# Side-chain swaps in a nanobody against a bacterial ester cyclase

The target was a bacterial ester cyclase, or possibly one domain of it.

Target sequence: MAESNEERVRSANDEIIGNGNLDVVDQIFSSDYVVHTGDKDYKGTQFVRRFVNQLRSAIPDIRVGEVEILMQKDDTITWQRTLSGTHQASMMGIPPSGKSVEWRDILVTRFDGEQIIEEWAVSDLAGQLLLKLPPA

Starting nanobody (VHH): EVKLVESGGGLVQPGGSLRLSCAASGFTFSDSYMGWYRQTPGKQRDLVADIFSNGSTYYGDSVKGRFTISRDNTKNTVYLQMNSLKPEDTAVYYCARIVMFGYIMEAYWGQGTQVTVSS

Co-folded model of the target and the binder:
């Protein structure tokens, strides 16, 4: 039986973020992949590898918490996840707090067949990292 | 200011080798994500190779097995060893600094160095 798009989203979170398995990125994501975030678009699957690598480098105990499907229609799924871990290394000049952090990502993911081809993403990671720093 | 200076390009025969260097300044190099891109006229820049701050590497399919990216954090320098060069590798090669923060990605580019693979 073919895997559902919900199952694909859950599996991608477990394998890529949870386990750090970047070898499956080109299986899960289309070579034409685009992600929209803020006012910018980023093309190509190397964005996914860079995204995961930066998180796992700074938050090496990263965990995927809850993955919740909010809506699904045709080839598109709207979902959210919680991610957590300990902020252990500098991220874009934000020094490590050494503290536990938890944040939420909200995504719209569009499939082309079995592969993810397009996403829109919002994350509150920056806010949560900054809230853990000591006052100036 | 971020400054990336590529060197080592030139003319080489098919099957030959070249080693590109990228001297970096203006940022904390040891924490950086660095890469090599290439561009032919009229086309977008293509990823050749990435090297992450922890030393992990990724290569574009067309260069896998032939090119090796490396870094020397004591010299703030990224290298691209190019072996078994083909005419299709002819391009301007750009060093890049990639900055990631969550879903934000920015790239800073050098001025490029020409590589020409021709008989």

The site combined a helical stretch of the target, carrying Gln46, Phe47, Arg49, Arg50, Phe51, Asn53 and Gln54, with neighboring strands and a loop around Met92. All structures and binding changes here were computed, and none was measured. Residues are numbered sequentially along each chain, without an antibody numbering scheme. Each mutant was compared with the parent sequence, meaning the best design up to that point.

1. Y58H+I104N+E106D scored far below the parent sequence and yielded no reliable binding mode. In the parent, CDR2 Tyr58 lay against target Gln46 and Arg49, while in CDR3 Ile104 grazed target Tyr42 and Glu106 formed a salt bridge with target Lys40. The loss could not be assigned to any one swap.

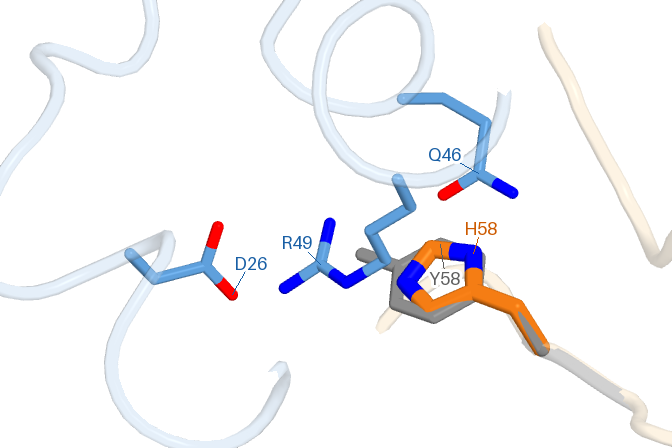
Y58H is overlaid on the parent's pose near target Asp26, Gln46 and Arg49, with the old side chain gray, the new one orange and target residues blue. Each close-up shows one of several predicted models, with close polar atoms joined by dashes; the description keeps to bonds found in a majority of the models.

2. D50A+N54D+F101L was strongly disfavored by the calculation, which could not place it with confidence. In CDR2, Asp50 had hydrogen-bonded to target Gln46 and paired with target Arg50, interactions an alanine side chain cannot make, while Asn54 only brushed target Asn53. CDR3 Phe101 had covered a hydrophobic target patch including Met91, Met92 and Ile94. Lost charge pairing or reduced packing could each have contributed.

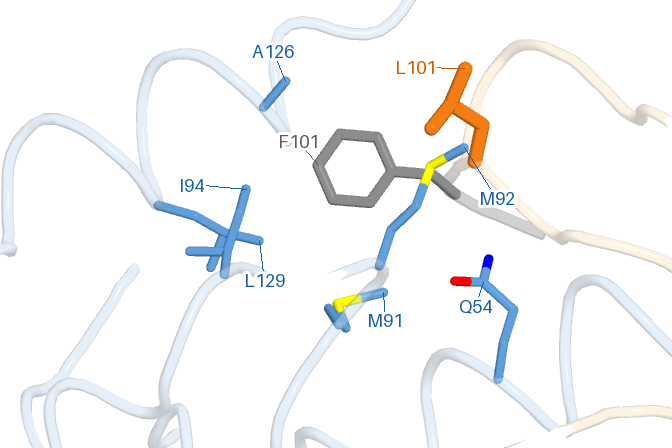
F101L is overlaid on the parent's pose among target Met91, Met92, Ile94, Ala126 and Leu129.

3. Y58S was predicted to be severely damaging, and no dependable complex emerged. Serine is probably too small to replace the broad ring that had rested on target Gln46 and Arg49.

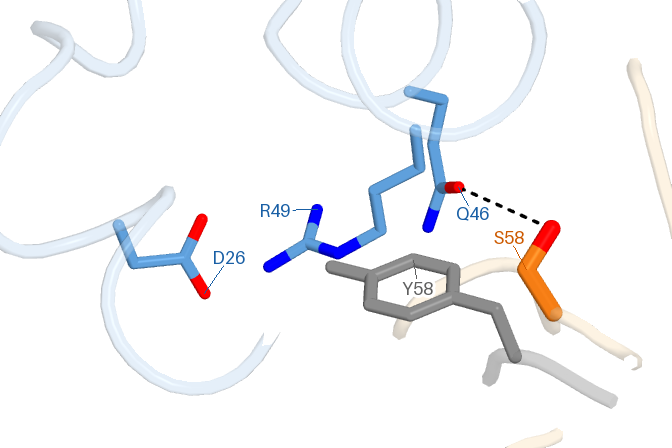
Y58S is shown beside target Asp26, Gln46 and Arg49.

4. Y103W scored far below the parent, with its placement uncertain. CDR3 Tyr103 had nestled among target Val35, Thr37, Phe47, Phe51, Ala121 and Ser123 and hydrogen-bonded to target Arg81. Tryptophan is also aromatic, but its extra bulk and different polar group presumably suited this pocket poorly.

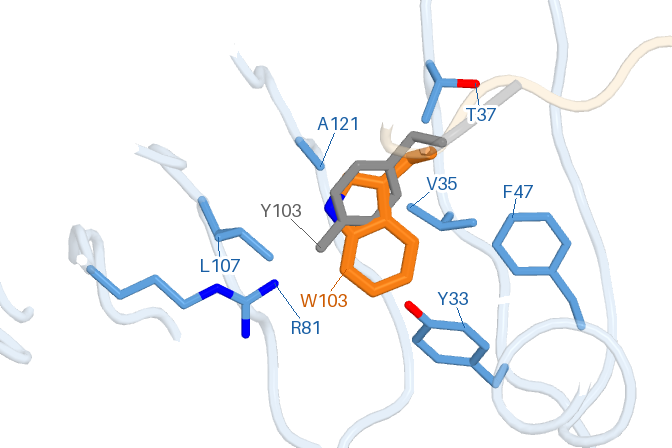
Y103W is shown with target Val35, Thr37, Phe47, Arg81 and Ala121.

5. The calculation heavily disfavored D50S and found no convincing pose. Serine is short and neutral, so it cannot reproduce the aspartate's salt bridge with target Arg50 and may not reach target Gln46. This single swap suggested that the carboxylate was an anchor.

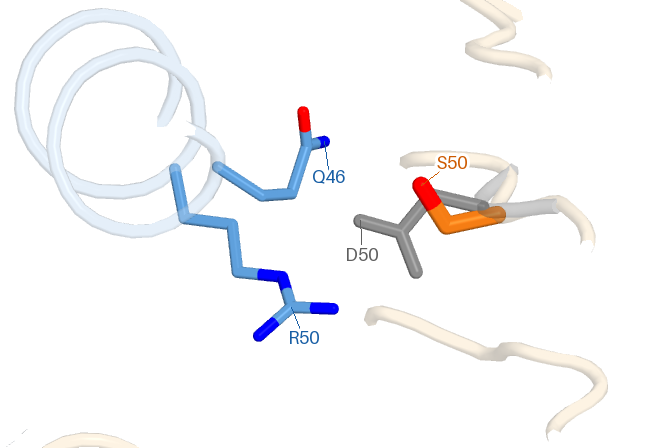
D50S is overlaid on the parent's pose beside target Gln46 and Arg50.

6. F52Q was predicted to be tolerated, scoring about level with the parent, and was not kept. CDR2 Phe52 had lain across target Arg49, Arg50 and Asn53, whereas glutamine met only Asn53. The binder's CDR1 Tyr33 traded its hydrogen bonds to target Asn53 and Gln54 for one to Gln46 and packing on Arg50, which may have compensated.

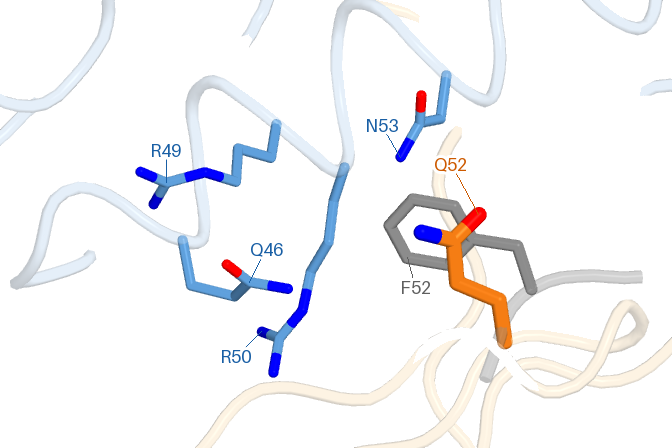
F52Q is shown with target Gln46, Arg49, Arg50 and Asn53.

7. Y33D+M100D+Y103M scored far lower and could not be placed reliably. The swaps removed Tyr33's bonds to target Asn53 and the Gln54 backbone, along with the pocket-filling ring of binder Tyr103. They also put a charge where CDR3 Met100 had touched target Phe47 and Phe51. Burying a carboxylate is generally costly, though its share here was unknown.

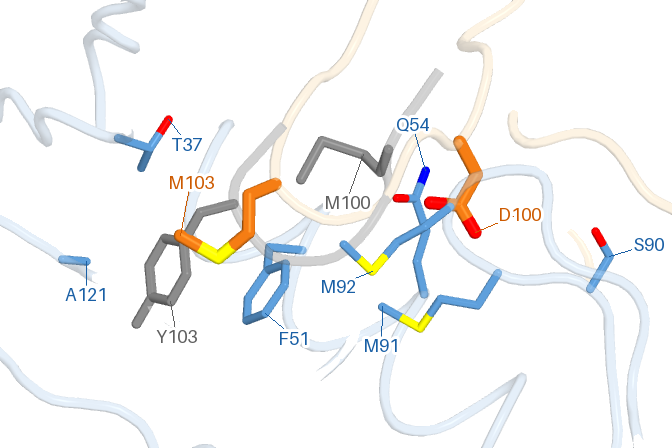
Y103M and M100D are shown with target Thr37, Phe51, Gln54, Met92 and Ala121.

8. F52V scored about the same as the parent, which stayed in place. Valine only grazed target Asn53, giving up the ring's packing on Arg49 and Arg50. Binder Tyr33 gained contact with target Arg50, while it and binder Gly102 lost hydrogen bonds to target Gln54. As with glutamine, the ring at position 52 appeared dispensable.

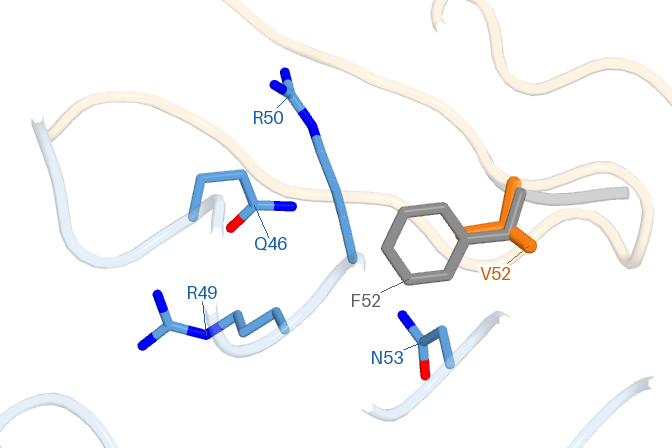
F52V is shown with target Gln46, Arg49, Arg50 and Asn53.

9. G102L was favored by the calculation and became the parent sequence. This CDR3 position kept its backbone hydrogen bond to target Gln54, and the new side chain reached target Phe51, Leu55 and Leu125. Covering that hydrophobic surface plausibly explained the gain. Binder Tyr103 also acquired a hydrogen bond to target Asp105, although some packing on target Gln54, Met91 and Met92 was lost.

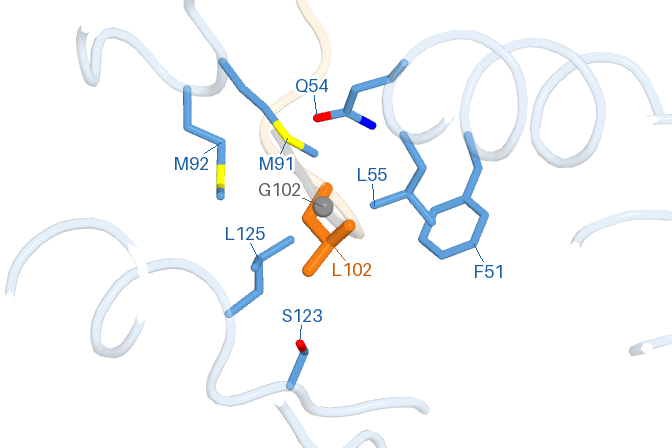
G102L is shown among target Phe51, Gln54, Leu55 and Leu125.

10. Y103M was predicted to be highly damaging, leaving no trustworthy pose. In this parent, Tyr103 sat against target Phe47 and Phe51 and hydrogen-bonded to target Arg81 and Asp105. Methionine offers neither a rigid ring nor a hydroxyl, so hydrophobicity alone seemed insufficient for this partly polar pocket.

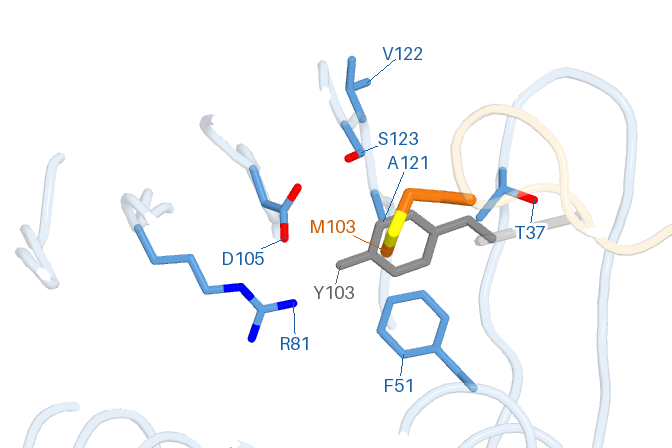
Y103M is shown with target Thr37, Phe51, Arg81, Asp105 and Ser123.

11. I104F scored above the parent and was carried forward alongside G102L. Isoleucine had only skimmed target Thr37 and Tyr42, whereas phenylalanine settled against Thr37. The larger, flatter side chain probably made better use of this strand surface, even though binder Tyr103 lost its bond to target Asp105.

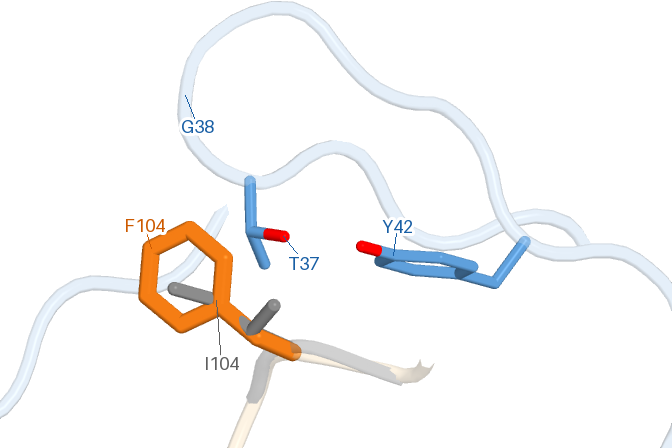
I104F is shown beside target Thr37, Gly38 and Tyr42.

12. The reversal L102G was strongly disfavored, so leucine stayed. Glycine preserved the backbone bond to target Gln54 but surrendered the packing on Phe51, Leu55 and Leu125, and binder Tyr103 lost its backbone bond to target Thr37. Renewed contacts with target Gln54 and Met92 apparently did not make up the difference in this background.

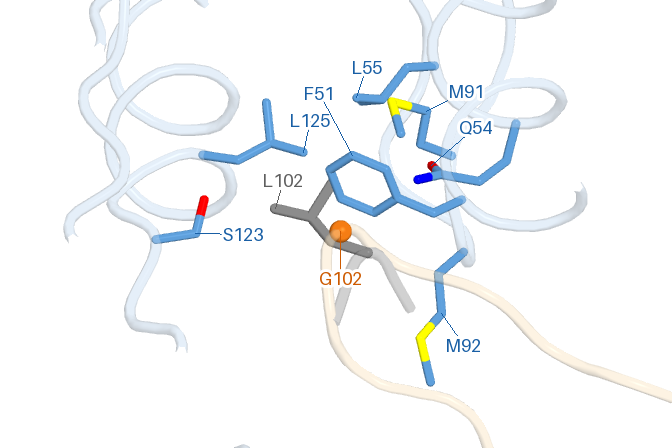
L102G is shown among target Phe51, Gln54, Leu55 and Leu125.

13. Y58I scored far below the parent and gave no reliable complex. A branched hydrophobic residue thus failed as serine had, suggesting that target Gln46 and Arg49 were better served by tyrosine's flat ring, its hydroxyl or both.

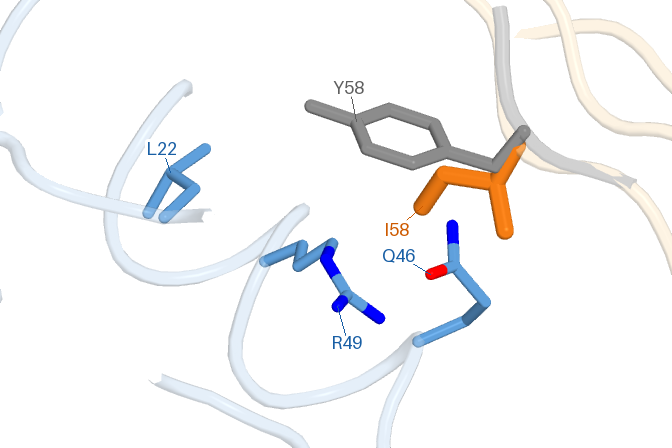
Y58I is overlaid on the parent's pose near target Leu22, Gln46 and Arg49.

14. Y33D+D50N+L102N was predicted to be very damaging, and its binding mode was unresolved. The mutant lacked the Tyr33 ring that had lain on target Arg50 and Asn53, as well as the Asp50 charge that had paired with target Arg50. It also replaced Leu102 with a polar amide. Any of these changes could have hurt.

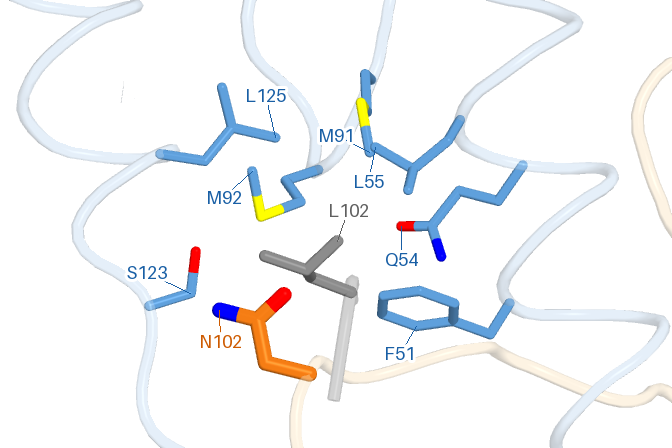
L102N is overlaid on the parent's pose among target Phe51, Gln54, Leu55 and Leu125.

15. The calculation sharply disfavored Y33F+N54S+Y103N and produced no credible pose. Phenylalanine lacks the hydroxyl that had linked binder Tyr33 to target Asn53 and Gln54, while binder Asn54 had made little contact. Given the earlier single swaps, removing Tyr103 from its pocket was a likely cause, but it was not isolated here.

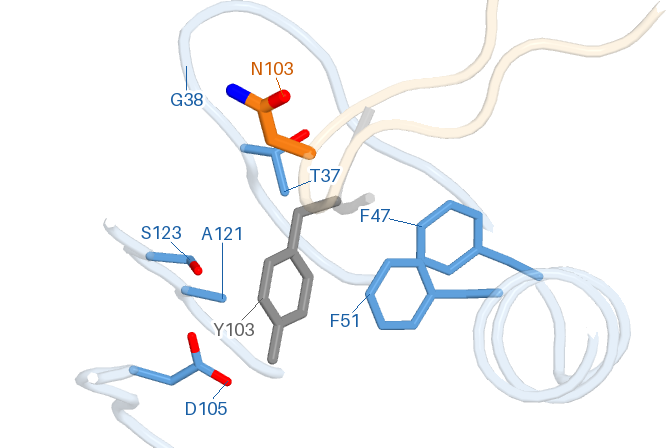
Y103N is shown with target Thr37, Phe47, Phe51, Asp105 and Ser123.

16. Y58S+L102N+Y103F scored far below the parent, again without a dependable placement. Binder position 102 lost its hydrophobic side chain, and position 103 lost the hydroxyl that had bonded to target Arg81. Because Y58S had been severely damaging alone, this mutant could not show whether that hydroxyl was needed.

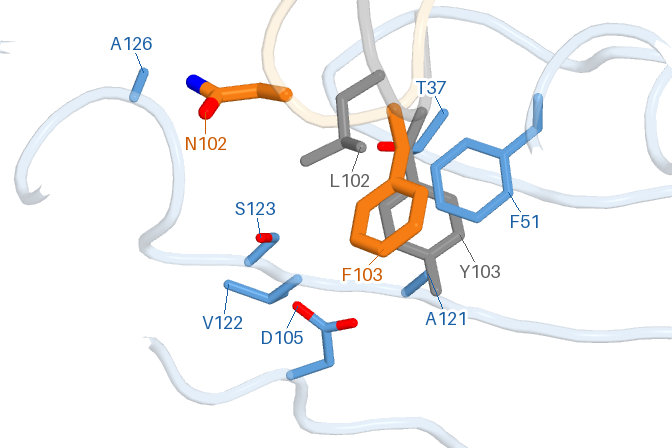
Y103F and L102N are shown with target Thr37, Phe51, Asp105 and Ser123.

17. N54D+L102G+M105E was predicted to be advantageous and became the parent sequence. In CDR3, Glu105 kept methionine's backbone bond to target Tyr42 and its packing on Tyr42 and Phe47, and added a salt bridge with target Arg50. Binder Asp54 only brushed target Asn53, and Gly102 again gave up leucine's packing. Binder Tyr103 exchanged its bond to target Arg81 for bonds to target Trp103 and Asp105, while binder Glu106 lost its bridge to target Lys40. Since L102G alone had been damaging, the accompanying swaps evidently offset it. The new salt bridge was a plausible reason, but M105E was never tested alone.

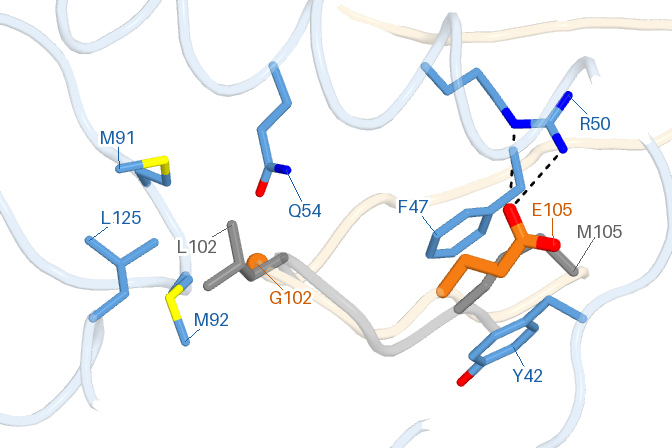
L102G and M105E are shown with target Tyr42, Phe47, Arg50, Gln54 and Leu125.

The best design overall differed from the start by N54D+I104F+M105E. It scored far above the starting nanobody, and its interface was modelled with confidence.

Final sequence: EVKLVESGGGLVQPGGSLRLSCAASGFTFSDSYMGWYRQTPGKQRDLVADIFSDGSTYYGDSVKGRFTISRDNTKNTVYLQMNSLKPEDTAVYYCARIVMFGYFEEAYWGQGTQVTVSS

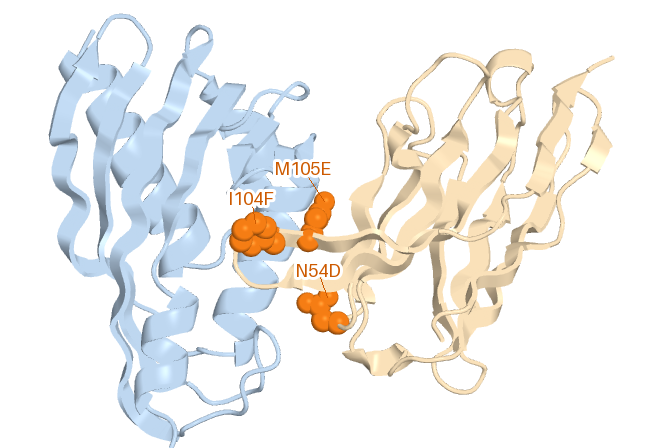
The whole final complex is shown with the target pale blue, the binder pale orange and the side chains that differ from the start as orange spheres.

Against this target, the predictions favored acidic side chains around target Arg50, supplied by binder Asp50 and, on less direct evidence, Glu105. They favored tyrosine at binder position 58, against target Gln46 and Arg49, and at position 103, in the partly polar pocket by target Phe51 and Asp105. Phenylalanine was preferred to isoleucine at binder position 104, over target Thr37. Leucine at binder position 102 helped as a single swap, although the best combination did without it, and position 52 tolerated glutamine or valine. Binder Tyr33, Met100 and Phe101 stayed in contact but were changed only in combinations, so their individual importance remained uncertain. The swaps to avoid, by these predictions, were serine for the binder's Asp50, small or aliphatic residues for its Tyr58, and a bulkier ring or flexible chain for its Tyr103.